# Designing a nanobody against a bacterial KANL3/Tex30 alpha/beta hydrolase-like domain-containing protein

Target sequence: MAGGHSFSGRMTSNAAAEAPLPNVQGIVFFSFPLHPAGKPGVERADHLDEVTVPMLFLSGTRDDLGHLDLLEPVVEKHPQATLHLIETADHGFKILKRTRKSDEDVYAELARVLVQWTTQIS

Starting nanobody, numbered sequentially rather than by an antibody scheme: QVQLQESGGGLVQAGGSLRLSCAASGRAGALPLVGWFRQAPGKEREFVAAVNLLLGTTYYADSVKGRFTISRDNAKNTVFLQMNSLKPEDTAVYYCAGSNISRDPREPERYKYWGKGTQVTVSS

All structures and effects on binding were computed, not measured by experiment.

## Trial 1: G29→S + N100→R

Together, G29→S + N100→R strengthened predicted binding and gave the new template. In CDR1, G29 had only grazed the target, whereas serine packed against target Q80 and hydrogen-bonded to T82 and the backbone of P79 and A81. In CDR3, arginine kept the asparagine's hydrogen bonds to the target backbone at V75, H78, A81 and L83. It shifted its packing to E76 and P79, and added a backbone bond and a salt bridge with E76. This trial could not apportion the credit.

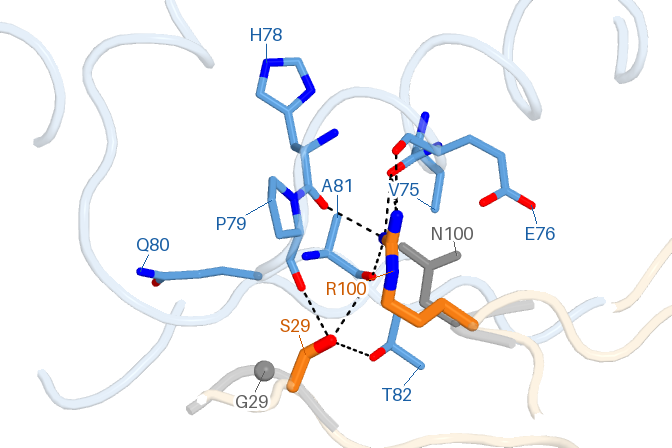
G29→S + N100→R near target V75, E76 and H78 to T82, with old side chains gray, new ones orange and target residues blue. Dashes in these pictures mark polar contacts in a single prediction; the text counts only contacts that most of the models share.

## Trial 2: K112→R

With K112→R, the binder was predicted to bind about as strongly as the template, which stayed unchanged. The CDR3 lysine had packed against target E76, and arginine added a salt bridge there, while binder S29 lost its bond to target T82. Since binder R100 already paired with E76, a second partner may have offered little.

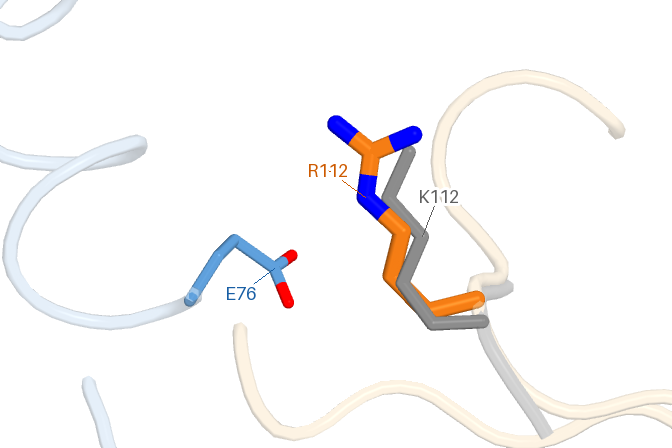
K112→R beside target E76.

## Trial 3: S29→L

The computed verdict on S29→L was neutral, so serine stayed. Leucine has no hydroxyl, and it gave up the serine's hydrogen bonds for a glancing contact with target P79. Those bonds therefore seemed dispensable, pointing to R100 as the likelier source of the first gain.

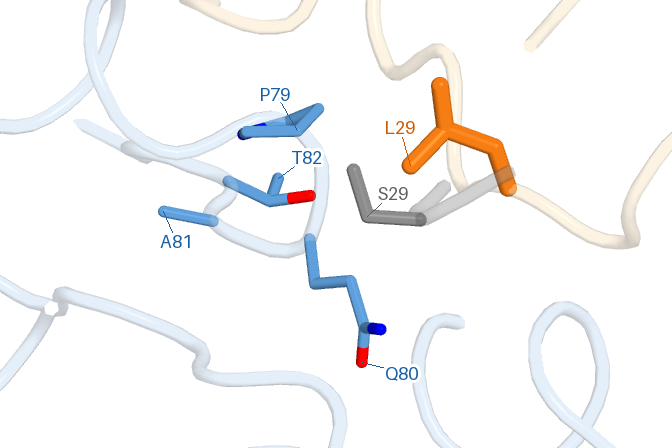
S29→L near target P79, Q80, A81 and T82.

## Trial 4: S102→N

The S102→N replacement spared predicted affinity but was not adopted. This CDR3 serine lay along a target strand, pairing backbone to backbone with L83, packing on H84 and bonding to the backbone of L85. Asparagine kept all this, adding a hydrogen bond to H84 and packing on L85. Either small, uncharged polar side chain apparently suited the strand.

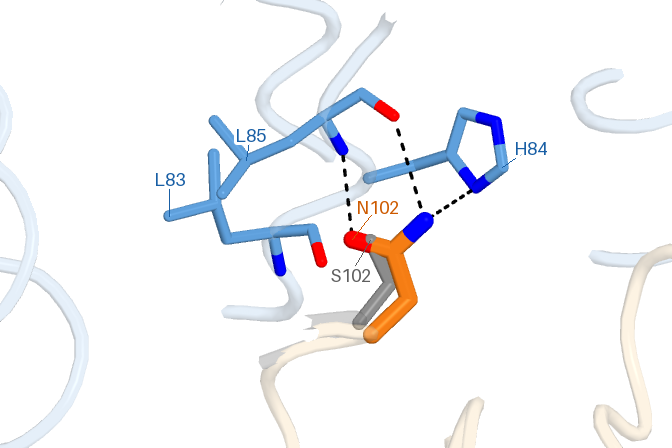
S102→N alongside target L83, H84 and L85.

## Trial 5: I101→F

The I101→F change hurt predicted binding severely and was discarded. The CDR3 isoleucine had nestled between target E72 and E76, on a helix, and L83, on the strand. Phenylalanine traded E76 for V75. Some contacts formed elsewhere, but binder S29 and A30 both lost their bonds to target T82. The rigid ring may have been too bulky, disturbing how the nanobody sat.

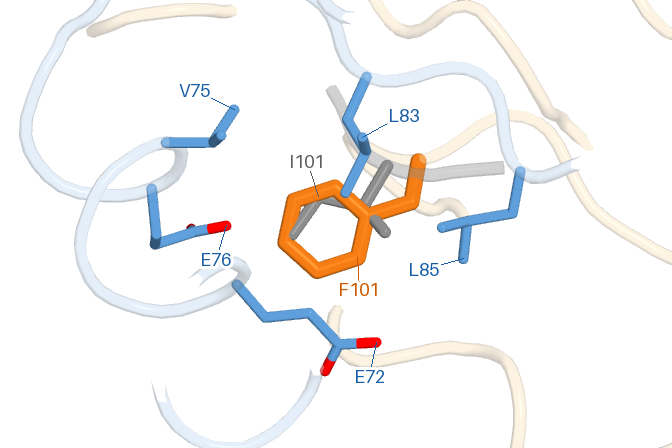
I101→F among target E72, V75, E76, L83 and L85.

## Trial 6: S29→N

S29→N rendered the binder neither more nor less potent in the predictions, and serine remained. Although asparagine can form hydrogen bonds, it reproduced none of the serine's and merely brushed target P54, P79 and Q80. As with leucine, losing those bonds seemed to cost little.

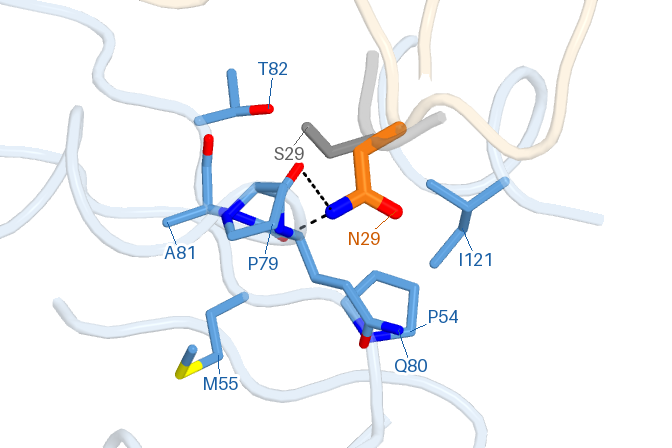
S29→N near target P54, P79, Q80, A81 and T82.

## Trial 7: N52→D + E107→L

The effect of N52→D + E107→L was to weaken predicted binding, so neither was kept. Position 52, in CDR2, only skimmed target H84 before and after, and position 107, in CDR3, had no lasting target contact either way. The contacts did not explain the loss or show which replacement caused it.

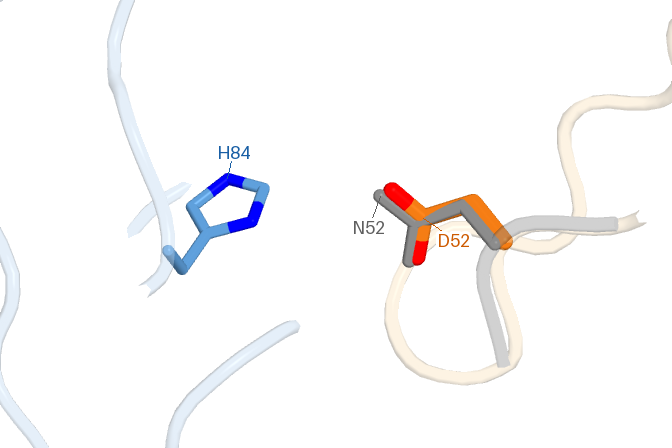
N52→D beside target H84.

## Trial 8: R27→H + S102→E

Carrying R27→H + S102→E, the binder was expected to bind far more weakly than the template, and the pair was dropped. Neither residue at CDR1 position 27 engaged the target steadily. Glutamate at 102 hydrogen-bonded to target H84 and the backbone of L85 but lost the backbone pairing with L83, and binder L55 slipped off target V113. Disrupted strand pairing was a plausible cause, though glutamate was not tested alone.

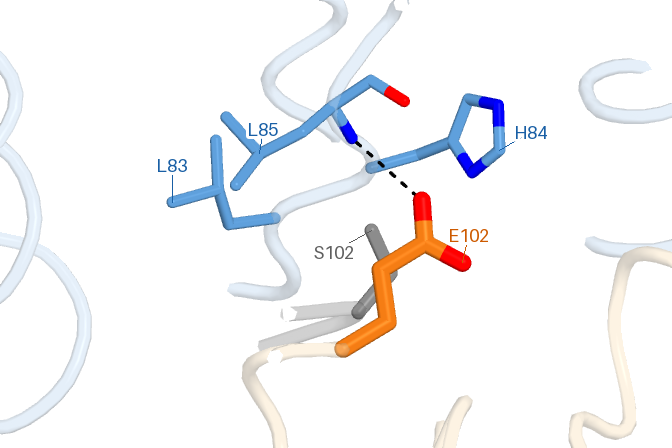
S102→E alongside target L83, H84 and L85.

## Trial 9: R27→G

For R27→G, the predicted verdict was neutral, and the template stood. Like arginine, glycine made no stable target contact, although binder S29 lost its bond to target T82. That the whole side chain could go cast further suspicion on S102→E in the previous trial.

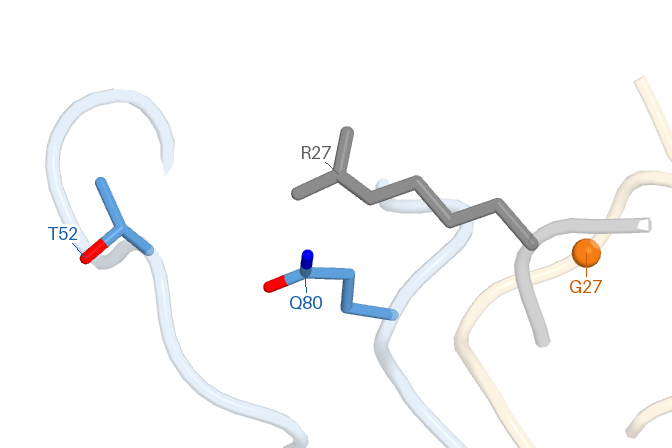
R27→G with target T52 and Q80.

## Trial 10: L31→I + L55→M

L31→I + L55→M left modelled affinity about the same and was not carried forward. In CDR1, both isomers at 31 lay just within reach of target Q120. In CDR2, methionine retained the leucine's packing on target H84, E109 and V113 and its backbone bond to target R112, against which it now also packed. These similar hydrophobic side chains appeared interchangeable, at least as a pair.

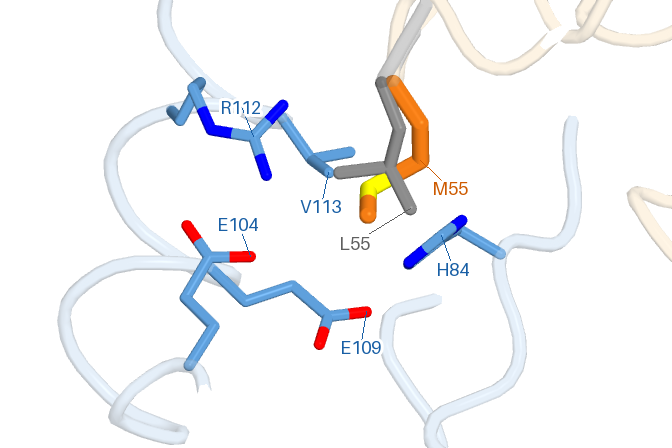
L55→M near target H84, E109, R112 and V113.

## Trial 11: L54→F

The L54→F change helped predicted binding and entered the template. The CDR2 leucine had rested on target V113, Q116 and W117, all on one helix. Phenylalanine kept these, reached T82 and H84 on the strand, and bonded through its backbone to target R112. A backbone bond to target Q120 passed from binder L53 to L31, and binder S29 and L55 lost contacts with target T82 and V113, respectively. The broader ring probably filled the space between helix and strand more completely.

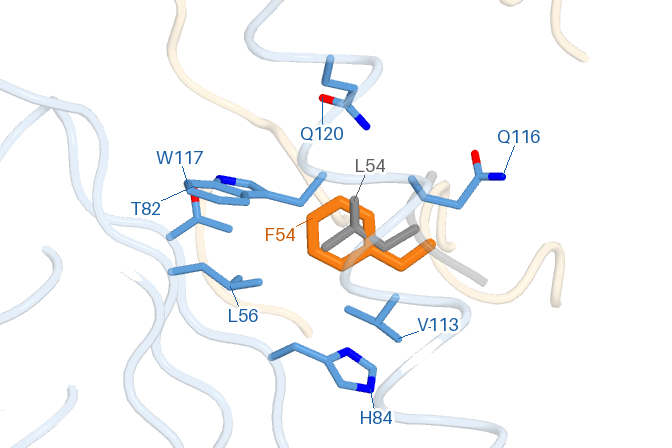
L54→F among target T82, H84, V113, Q116 and W117.

## Trial 12: A28→M

A28→M made the binder no more or less potent by computation, so alanine stayed. This CDR1 residue had grazed target P54, and methionine added only a light touch on Q80. Extra hydrophobic length presumably brought nothing without a surface to settle against.

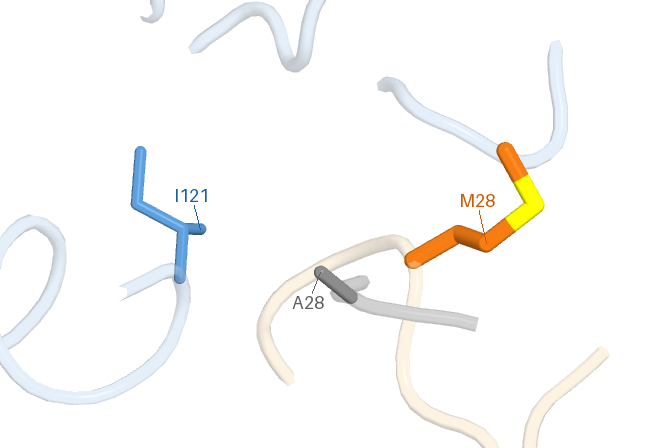
A28→M with target I121.

## Trial 13: R100→T

What R100→T did to predicted binding was weaken it, and arginine was retained. Threonine preserved only the backbone pairing with target L83. It lost the bonds to the backbone of V75, E76, H78 and A81, the packing on E76 and P79, and the salt bridge. Binder K112 gained a bond to the backbone of target E76 but stopped packing there. Threonine was probably too short to reach carbonyls at the helix end that both asparagine and arginine could engage.

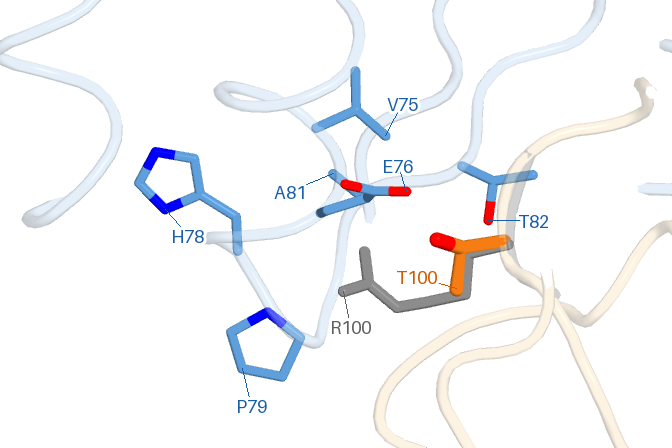
R100→T near target V75, E76, H78, P79 and A81.

## Trial 14: I101→Y

With I101→Y, modelled binding was far weaker than the template's, and isoleucine stayed. Tyrosine kept the packing on target E72, V75, E76 and L83 and added a hydrogen bond to the backbone of E72. Binder R72 and K112 also gained polar contacts with target Q116 and E76, respectively. These contacts did not account for the loss, but a second aromatic setback suggested a site shaped for a compact aliphatic side chain.

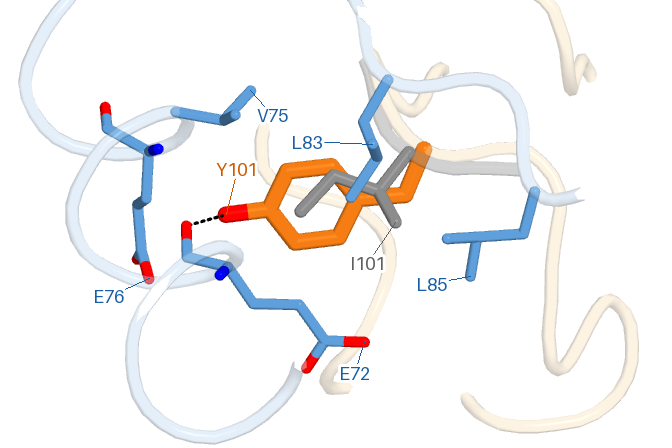
I101→Y among target E72, V75, E76, L83 and L85.

## Trial 15: N52→R

The computed verdict on N52→R was a loss, so it was set aside. Asparagine had scarcely met target H84, while arginine reached the backbone of L85. Binder L55 and S102 each gained a contact, but binder S29, A30 and L31 lost hydrogen bonds to target P79, T82 and Q120, respectively. Asparagine may have supported the arrangement of the loops, which would also fit the earlier loss involving aspartate.

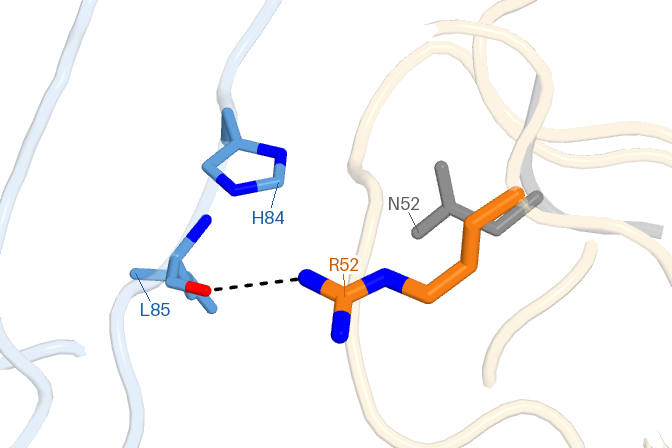
N52→R near target H84 and L85.

## Trial 16: P32→A

The P32→A replacement boosted predicted affinity and joined the template. Proline had packed on target T82, whereas alanine only brushed T82 and L83, but the rest of CDR1 shifted. Binder R27 now packed on target P79, and binder S29 traded its bond to P79 for packing and a backbone bond with Q120. Binder A30 and I101 stopped packing on target Q120 and V75, respectively. Removing proline's backbone constraint may have let the loop settle more favorably.

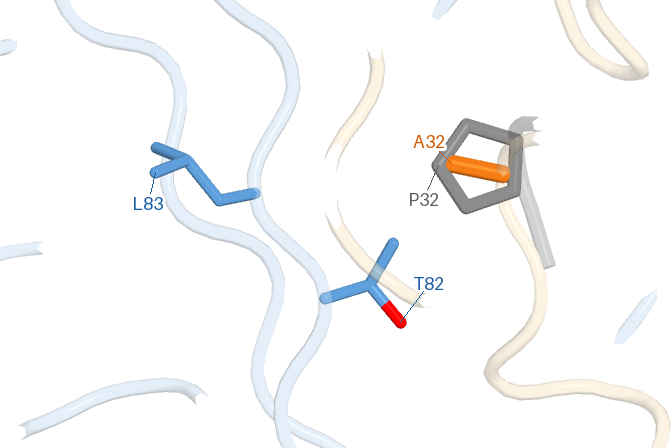
P32→A beside target T82 and L83.

## What the predictions favored

The best design combined G29→S + P32→A + L54→F + N100→R. It was predicted to bind far better than the starting nanobody, with a confidently modelled interface.

Its sequence: QVQLQESGGGLVQAGGSLRLSCAASGRASALALVGWFRQAPGKEREFVAAVNLFLGTTYYADSVKGRFTISRDNAKNTVFLQMNSLKPEDTAVYYCAGSRISRDPREPERYKYWGKGTQVTVSS

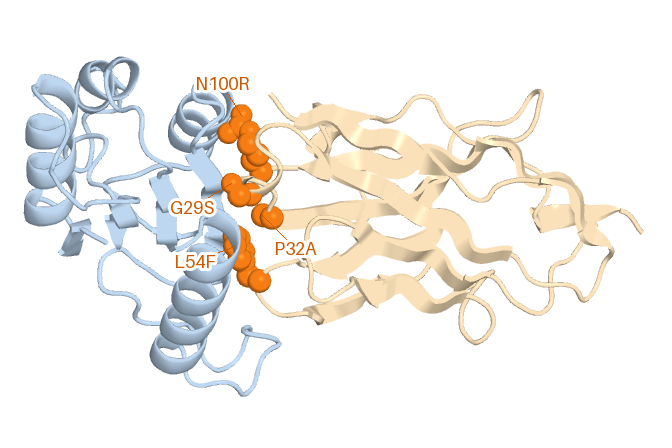
The whole final complex, with the target pale blue, the binder pale orange and side chains that differ from the start as orange spheres.

The predictions favored a CDR3 paired with the target strand at L83. Binder position 100 did best with arginine, reaching target E76 and the nearby backbone. Position 101 suited compact, hydrophobic isoleucine, and 102 a small, uncharged polar residue. Binder R110 added a salt bridge to target E72, though it was never varied.

In CDR2, they favored an aromatic ring at 54, spanning target T82, H84, V113, Q116 and W117, beside leucine or probably methionine at 55. CDR1 did better with alanine than proline at 32 and held target T82 and Q120 through backbone bonds. Positions 27 to 29 tolerated varied side chains before that loop shifted.

The predictions argued against aromatics at 101, short threonine at 100 and arginine at 52. Aspartate at 52 and glutamate at 102 were also suspect, although each was tried only with another replacement.